Designing a minibinder against a DUF4872 protein

The target is a DUF4872 domain-containing protein from Bacillales, possibly just one domain of it.

Target sequence: MKKVKTWFERSTNIEADLLLVANLMENRGTGGALFRKMYKSFLKEAQLLIEDDALTQAYHMFKDIVINWENVIELIKKVGLTQSKTFLNEASTILDKLAEQEYEAMNLLLKINMSSIHLKMIRIKIFLNMLRLYYSN

Starting binder: EDIRKQVPRLISKIFRYEILFLLDPVSELLSDDDDDDDSPESKPKKIKKIKSLTKKLIKALYKLNNSSDFDPKAYRSIVKSVIDKLADILN

Predicted complex (target, then binder):
Amino acid sequence: MKKVKTWFERSTNIEADLLLVANLMENRGTGGALFRKMYKSFLKEAQLLIEDDALTQAYHMFKDIVINWENVIELIKKVGLTQSKTFLNEASTILDKLAEQEYEAMNLLLKINMSSIHLKMIRIKIFLNMLRLYYSN
Amino acid sequence: EDIRKQVPRLISKIFRYEILFLLDPVSELLSDDDDDDDSPESKPKKIKKIKSLTKKLIKALYKLNNSSDFDPKAYRSIVKSVIDKLADILN
């Protein structure tokens, strides 16, 4: 993939380039909704098996996080179609909200009882395996 | 401002927040607790290696993200390489 600055400054088809970005975010490992959808599904199963208020709250937060990532993807498509600064600024604002939501949700997950260094290592292994699947290719 | 100049800023922000989402949980799970004791039983050697590698990765990705020549292919390659290395340490 070309350097981002050069790619869009020299683009002859900004709509197609932004649609490619939106597809990568949706289906691949480029700042995307797919990993958050996988993580939401994991949290859904986990909160059904483990009764923990922080886990249940993190699951509900990830439902909203996925919606907001999908909104960013749609706004990127709209920027490509309209070249509108308004849609671009709206996407940027939602990304700022997503950063706060994701930070808060991860802090909730840290409150789940971690009784030993061994359990920390197991959680890190699970998280890294999910990332390896996401960054495959 | 021309939209062609503003889109790279949005893309860089997406990658900045990916760094925060991807790596900060690993750093926080390894947290700076508590124990500065050098006893053989206080901390596993694997956790120290993971913490050091995670911090180096975060620094390298922020440096790349702040570069005027930010390259998403280089970003993805660095992330994958370090994820594979972290997994090897955990094995």

Every structure and outcome here comes from a prediction model, and no binding was measured.

Problem: In step 1, is the variant with Leu10→Lys, Glu28→Gln and Leu29→Phe worse at binding than the reference (the best design so far, initially the starting binder)?

Solution: Yes, it is predicted to be worse, so the reference stays. In the binder's first helix, Leu10 rests against target Ala91, Ser92 and Leu95, Glu28 against Leu110, and Leu29 against Ile124. The variant cannot be placed reliably, but a charged lysine plausibly suits that largely nonpolar patch poorly.

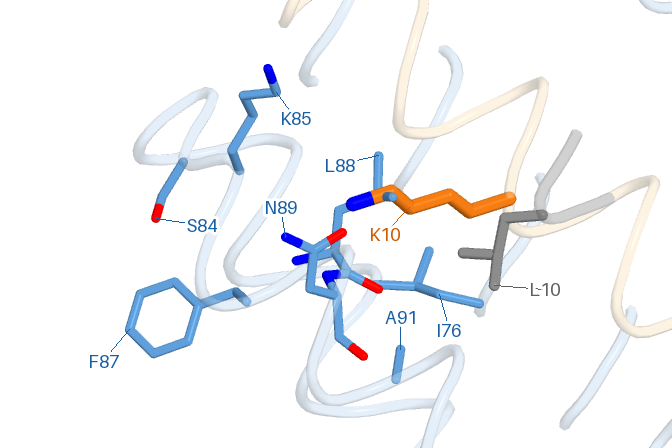
Leu10→Lys overlaid on the earlier pose near target Leu88 and Ala91, with the old side chain gray, the new one orange and target residues blue. Here and below, any dashes link polar atoms that lie close in one sampled model; the description keeps to bonds found in a majority of the models.

Problem: Do Val7→Ala, Ser31→Arg, Lys73→Glu and Arg76→Phe leave the binder better or worse off?

Solution: Worse, by prediction, with no trustworthy pose. Alanine offers less surface to target Phe8 and Leu18. In the third helix, phenylalanine cannot make Arg76's hydrogen bonds to target Gly29 and Tyr135. Binder positions 31 and 73 had little contact to lose.

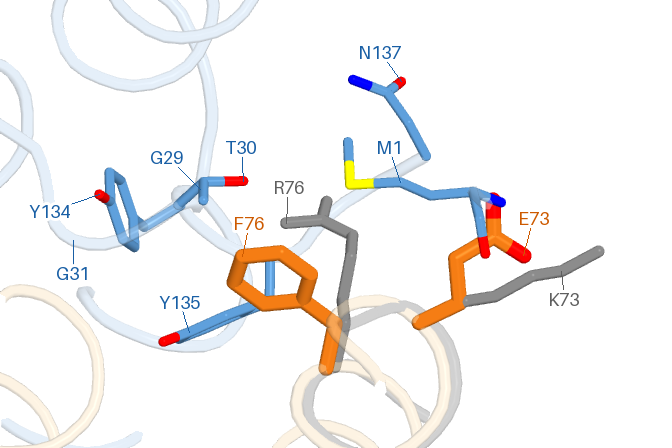
Arg76→Phe and Lys73→Glu overlaid on the earlier pose near target Met1, Gly29 and Tyr135.

Problem: Is the combination Ile3→Phe, Glu18→Pro and Phe21→Lys an upgrade?

Solution: No, a predicted downgrade, and its placement is uncertain. Binder Ile3 touches target Gln83 and Leu88, Glu18 forms a salt bridge with Arg36, and Phe21 nestles among Phe35, Phe62 and Met106. Proline removes the charge and may kink the helix, while lysine brings charge into an oily pocket.

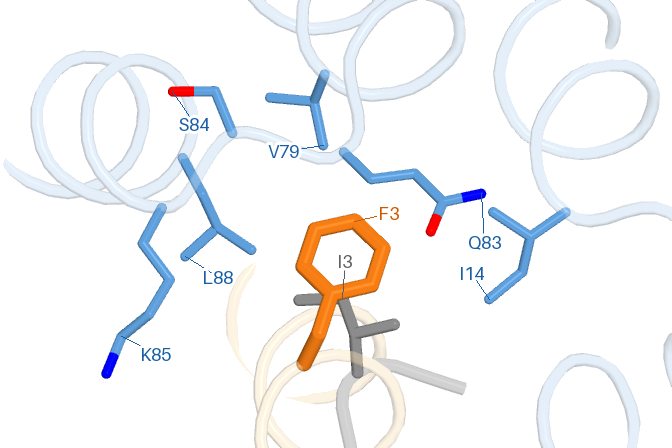
Ile3→Phe with target Gln83, Lys85 and Leu88.

Problem: I need a binder at least as good as the reference. Does Pro8→Leu with Leu10→Phe, Leu22→Asn and Ile47→Val clear that bar?

Solution: No, it is predicted to fall short and finds no convincing pose. Binder Pro8 contacts target Val4, Lys5 and Phe8, while Ile47 has no steady partner. Phenylalanine may crowd target Ala91, and polar asparagine is an unlikely replacement for leucine against target Leu131.

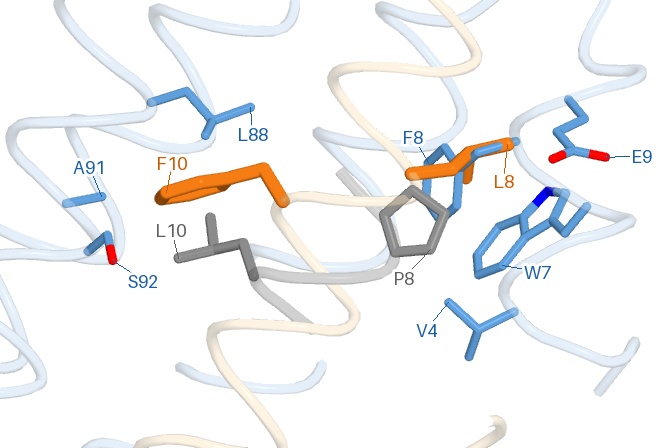
Leu10→Phe and Pro8→Leu overlaid on the earlier pose near target Phe8, Leu88 and Ala91.

Problem: Suppose someone swaps in Glu18→Asp, Asp24→Lys, Pro25→Ala and Glu28→Phe. Is that an upgrade for binding?

Solution: Yes, a predicted upgrade, and all four first-helix mutations enter the reference. Asp18 keeps the bridge to target Arg36 and trades a hydrogen bond with Tyr135 for one with Gly31's backbone. Two idle positions engage: Lys24 touches target Tyr103 and Met106 and bonds to Asn107, and Ala25 meets Tyr39. Phe28 leaves target Leu110 for Phe42, Leu109 and Met114, a hydrophobic cluster that likely prefers a ring to an acid.

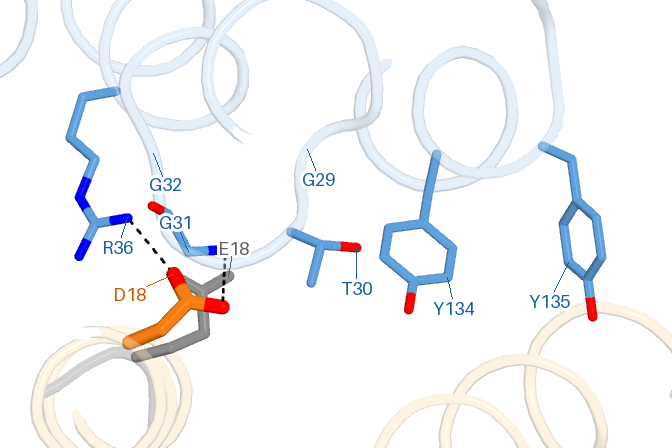
Glu18→Asp with target Gly31, Arg36 and Tyr135.

Problem: Do Ser12→Ile, Phe15→Met, Asp18→Tyr and Leu86→Trp push affinity up or down?

Solution: Down, the model predicts, without settling on a pose. Tyrosine gives up the salt bridge to target Arg36 and adds bulk beside Gly31. Methionine replaces a ring lying against target Val4 and Thr30. Binder Ser12 and Leu86 contribute little contact beforehand.

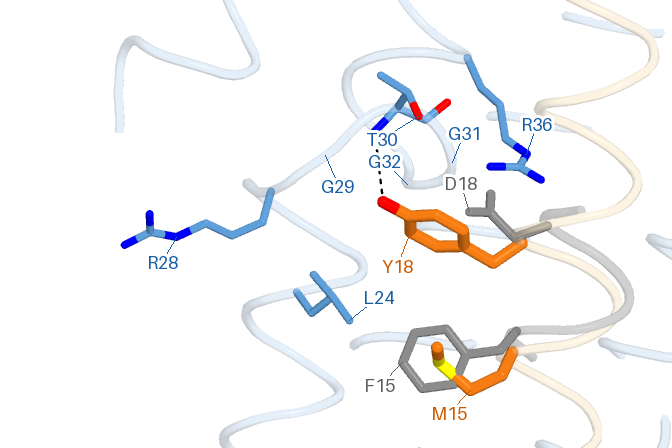
Asp18→Tyr and Phe15→Met with target Thr30, Gly31 and Arg36.

Problem: Is the Arg4→Ile, Phe21→Ile and Val26→Ala variant worse at binding than the reference?

Solution: Yes, far worse in the prediction, with no dependable pose. Isoleucine cannot reproduce Arg4's side-chain bonds to the backbone of target Phe8 and Ser11. At binder position 21, it probably underfills the pocket lined by target Phe35, Tyr39 and Phe62. Alanine also shortens Val26's reach toward target Phe127.

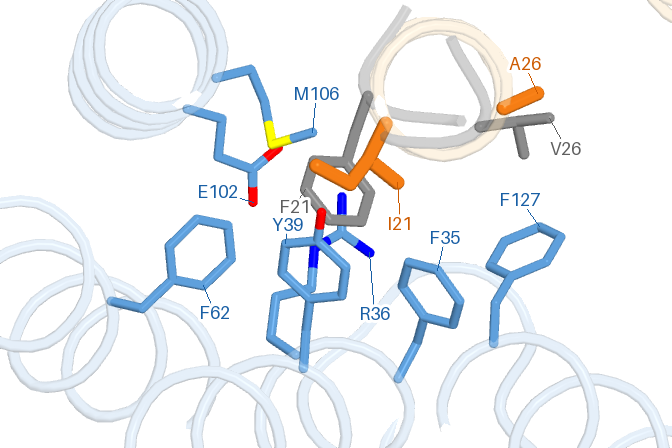
Phe21→Ile and Val26→Ala with target Phe35, Tyr39, Phe62 and Phe127.

Problem: Tell me whether Arg4→Met, Asp18→Leu and Leu90→Phe leave binding better or worse.

Solution: Much worse, as computed, and the binding mode is unclear. Two polar anchors turn greasy, presumably losing Arg4's backbone partners on the target and Asp18's bridge to Arg36. Near the binder's end, Leu90 touches target Leu128; the ring's effect there is unknown.

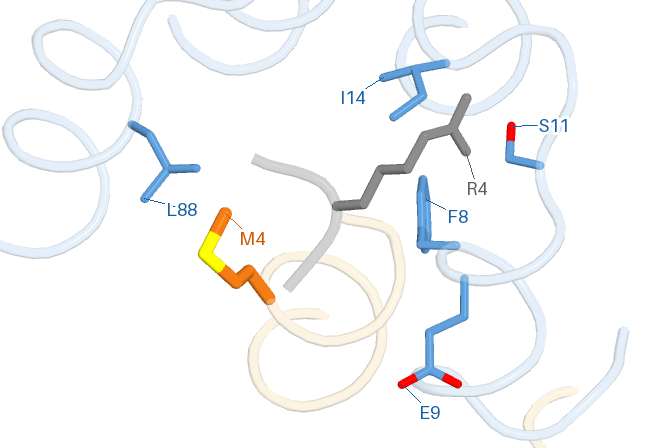
Arg4→Met overlaid on the earlier pose near target Phe8, Ser11 and Ile14.

Problem: Is Val7→Leu with Pro8→Asp and Arg76→Asp an upgrade?

Solution: Yes, a predicted upgrade, and this becomes the reference. Leu7 keeps target Phe8 and Leu18 and also reaches Ile14 and Leu88. Asp8 hydrogen-bonds to target Thr6 and the Phe8 backbone, where proline only made packing contacts. Binder Arg76, though bonded to target Thr30, sat near the like-charged Arg28. Asp76 turns that likely repulsion into a salt bridge.

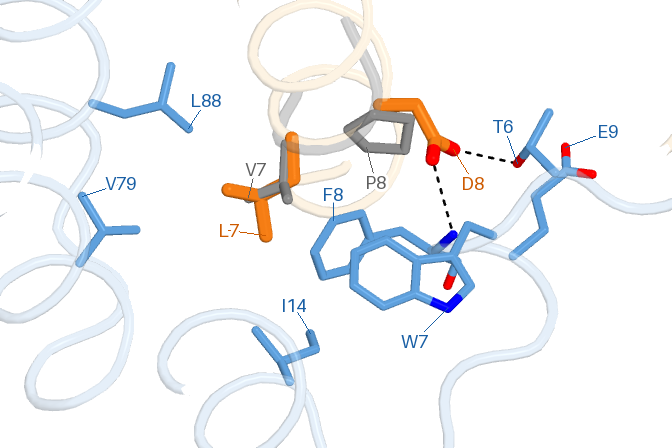
Val7→Leu and Pro8→Asp with target Thr6, Phe8, Ile14 and Leu88.

Problem: Does a variant with Leu10→Phe, Asp18→Tyr and Lys24→Glu at least match the reference?

Solution: No, it is predicted to fall far short and cannot be confidently positioned. Rings may be too bulky against target Ala91 and Ser92 and beside Gly31, and the Arg36 bridge loses its acid. Glutamate also reverses the charge of a binder residue resting on target Met106.

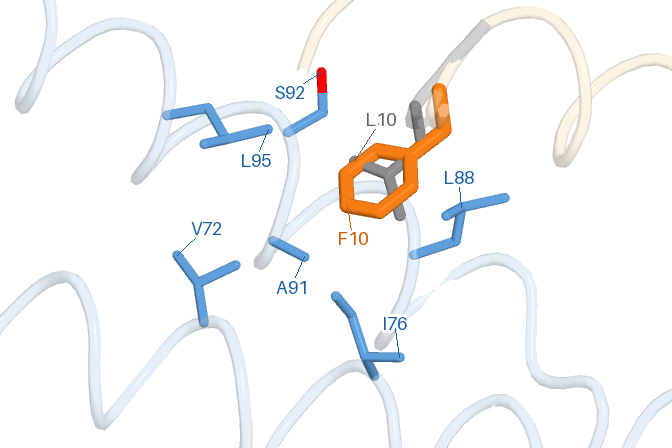
Leu10→Phe with target Ala91, Ser92 and Leu95.

Problem: Would swapping in Asp8→His, Tyr17→Lys and Leu86→Val be an upgrade for binding?

Solution: No, a modelled downgrade. His8 still touches target Thr6 but loses aspartate's hydrogen bonds. Lys17 keeps contact with target Leu95 and Ala99 but lacks tyrosine's bond to Asp96, and no salt bridge replaces it. Binder position 86 only grazes target Leu131 either way.

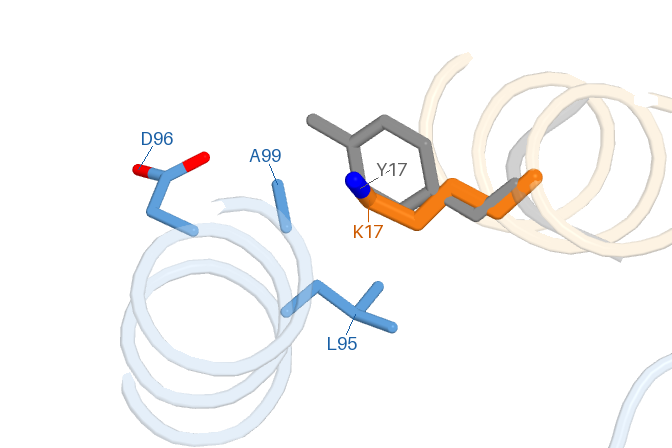
Tyr17→Lys with target Leu95, Asp96 and Ala99.

Problem: Which way do Phe28→Asn, Ser68→Asp and Asp76→Thr move affinity?

Solution: Down, according to the prediction. Asn28 bonds to the backbone of target Met106 and touches Leu110, but abandons Phe42, Leu109 and Met114. Thr76 loses the bridge to target Arg28. Binder loop position 68 stays marginal. One new hydrogen bond apparently cannot cover these losses.

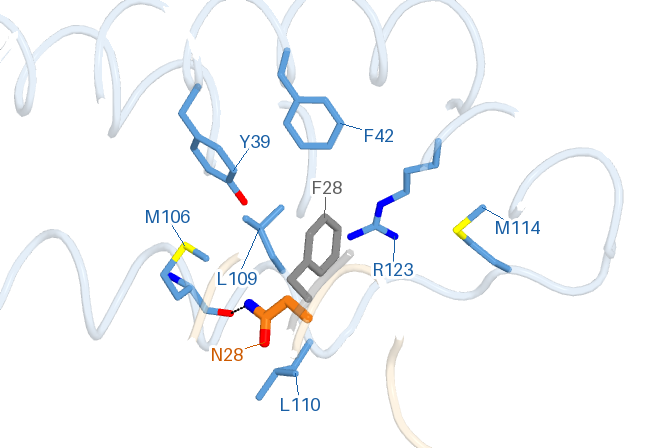
Phe28→Asn with target Phe42, Met106, Leu109 and Met114.

Problem: Is the variant with Glu1→Asp, Arg4→Gln, Leu7→Phe and Leu29→Tyr a worse binder than the reference?

Solution: Yes, predicted to be far worse, with no credible pose. Binder Leu7 fits among target Phe8, Ile14, Leu18 and Leu88, and Leu29 between Phe42 and Phe127, so rings may overfill both sites. Glutamine lacks Arg4's charge and reach. Glu1 bonds to target Lys85 through its backbone, which aspartate could also do.

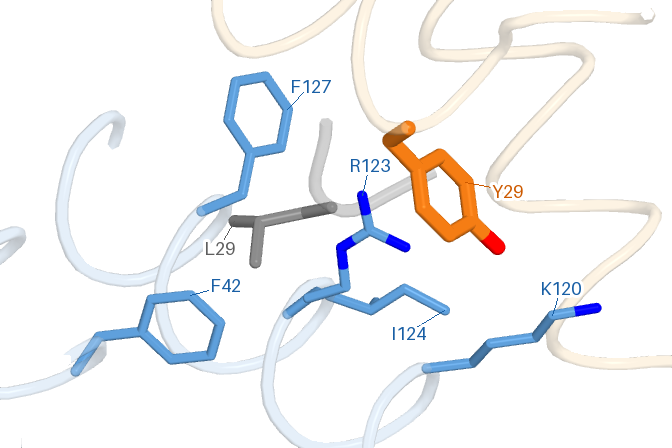
Leu29→Tyr with target Phe42, Arg123 and Phe127.

Problem: Do Glu1→Lys, Asp18→Phe and Phe21→Tyr leave binding better or worse?

Solution: Far worse, the model suggests, and the pose is unresolved. Binder position 18 again loses the acid facing target Arg36. Tyrosine adds a hydroxyl that the aromatic pocket may not accommodate, and Lys1 could put positive charge near target Lys85.

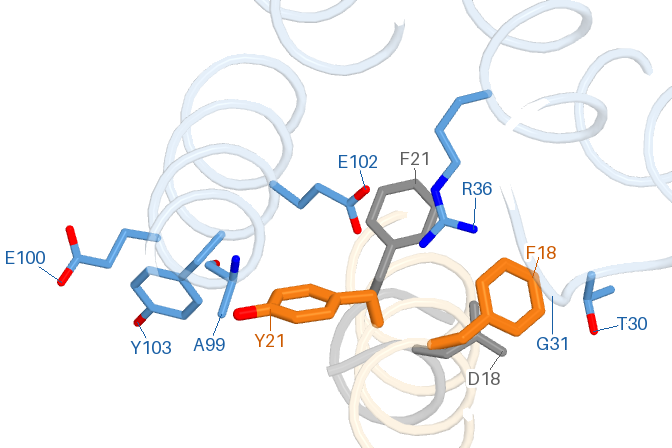
Phe21→Tyr and Asp18→Phe with target Gly31, Arg36 and Glu102.

Problem: Is Arg4→Lys with Lys43→Asp and Lys73→Leu an upgrade?

Solution: Yes, a predicted upgrade, and all three carry forward. Lys4 retains the bond to target Ser11's backbone, drops the one to Phe8 and adds contact with Glu9. Leu73 touches target Leu20 as lysine did, perhaps a better hydrophobic match. Loop position 43 has no steady partner before or after. The contacts only partly explain the gain.

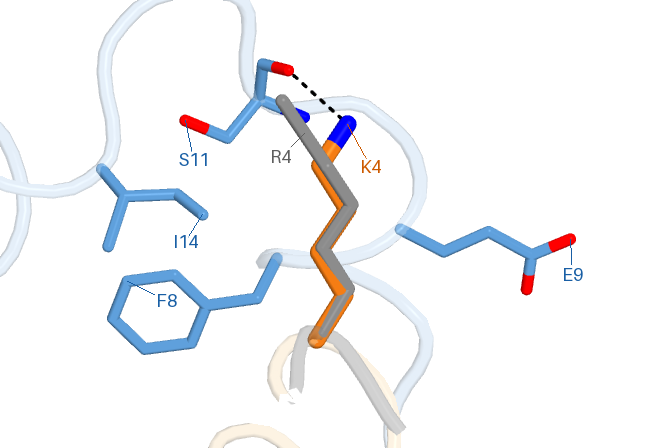
Arg4→Lys with target Phe8, Glu9, Ser11 and Ile14.

Problem: Does Gln6→His with Ser12→Asn, Leu30→Ile and Asp84→Leu meet the bar set by the reference?

Solution: No, it falls short in the prediction. His6 keeps target Leu88 but loses Lys85, Asn12 drops the bond to Lys5's backbone, and Ile30 leaves Phe127. In the third helix, Leu84 touches target Tyr135 but cannot hydrogen-bond to it. Small losses probably accumulate.

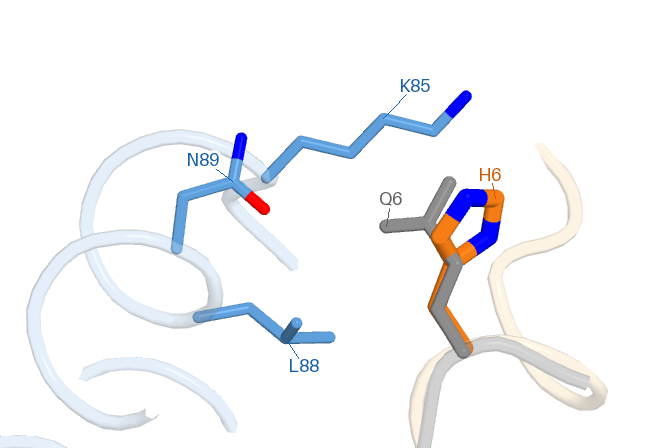
Gln6→His with target Lys85, Leu88 and Asn89.

Problem: Suppose we try Asp8→Ser, Asp18→Glu and Leu90→Glu. Is that an upgrade?

Solution: No, a computed downgrade. Ser8 bonds only to target Thr6, whereas aspartate engaged the backbone from Trp7 to Glu9. Glu18 keeps the bridge to target Arg36 but loses the Gly31 hydrogen bond. Glu90 gains a bridge to target Arg132 at the expense of packing against Ile124, Phe127, Leu128 and Leu131, likely a poor trade.

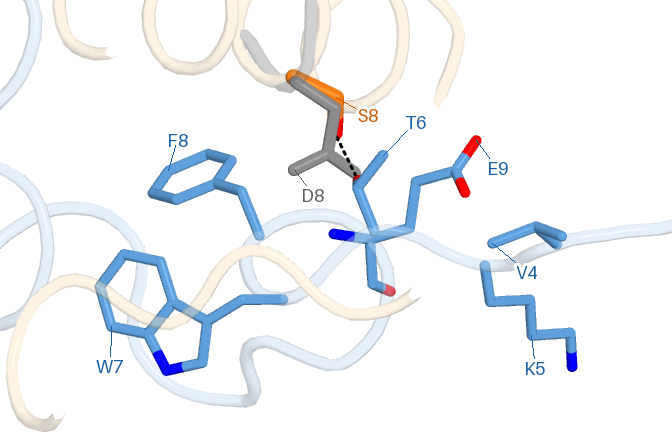
Asp8→Ser with target Thr6, Trp7, Phe8 and Glu9.

Problem: Do Glu41→Asp, Tyr75→Phe and Val79→Glu push affinity up or down?

Solution: Sharply down, by prediction. The shorter Asp41, in a binder loop, loses target Met121, while Phe75 keeps Thr30. Glu79 gains a hydrogen bond to target Thr30 but may bury a charge where valine grazed Phe35. These modest contact changes do not fully explain so large a drop.

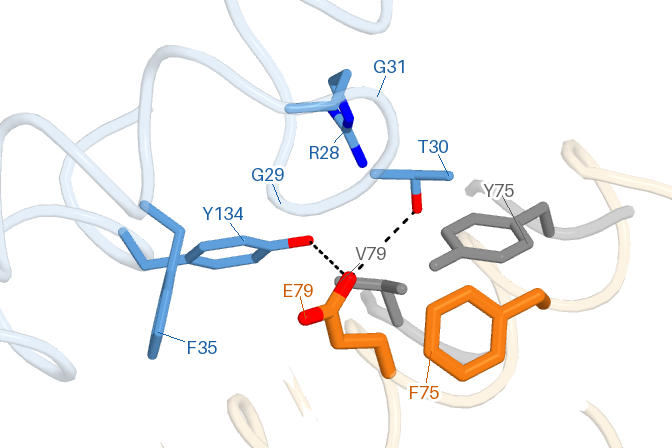
Val79→Glu and Tyr75→Phe with target Arg28, Thr30 and Phe35.

Problem: Is the Ala25→Phe, Phe28→Tyr, Phe70→Leu and Leu90→Met variant worse at binding than the reference?

Solution: Yes, it is predicted to be far worse. Phe25 adds target Phe127 to its Tyr39 contact, but Tyr28 shifts away from Phe42 and Met114, perhaps through crowding. Loop residue Leu70 loses target Lys5 and a backbone bond to Arg10. Met90 exchanges target Phe127 and Leu131 for Met121 and Lys125.

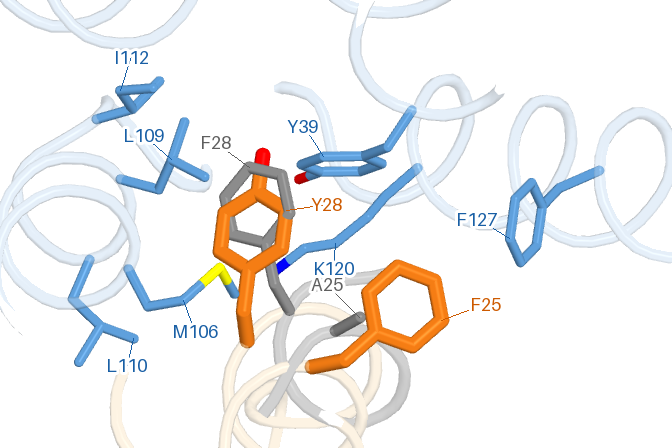
Phe28→Tyr and Ala25→Phe with target Tyr39, Leu109 and Phe127.

The best design is the reference from step 15, which combines the mutations of steps 5, 9 and 15. It is predicted to bind far better than the start, with a confidently modelled interface.

Final binder: EDIKKQLDRLISKIFRYDILFLLKAVSFLLSDDDDDDDSPESDPKKIKKIKSLTKKLIKALYKLNNSSDFDPLAYDSIVKSVIDKLADILN

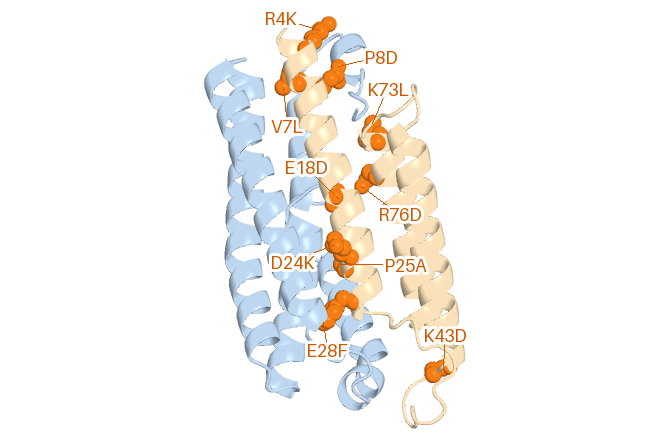
The final complex, with the target pale blue, the binder pale orange and side chains that differ from the start as orange spheres.

No mutation was tested alone, so preferences at single positions are inferences. The predictions favor a first helix with well-fitted hydrophobic side chains: leucines at binder positions 7, 10 and 29, and phenylalanines at 21 and 28 for the target's Phe35/Tyr39/Phe62 and Phe42/Leu109/Met114 pockets. Binder Leu90 covers the patch around target Phe127 and Leu131.

Around that packing, the predictions favor binder Asp18 and Asp76 opposite target Arg36 and Arg28, Lys4 and Asp8 against the target's N-terminal backbone, and Tyr17 bonded to target Asp96. They disfavor aromatic rings at binder positions 7, 10, 18 and 29, loss of the positive charge at 4, and polar replacements at 21, 28 and 90, even when those bring a new hydrogen bond or salt bridge.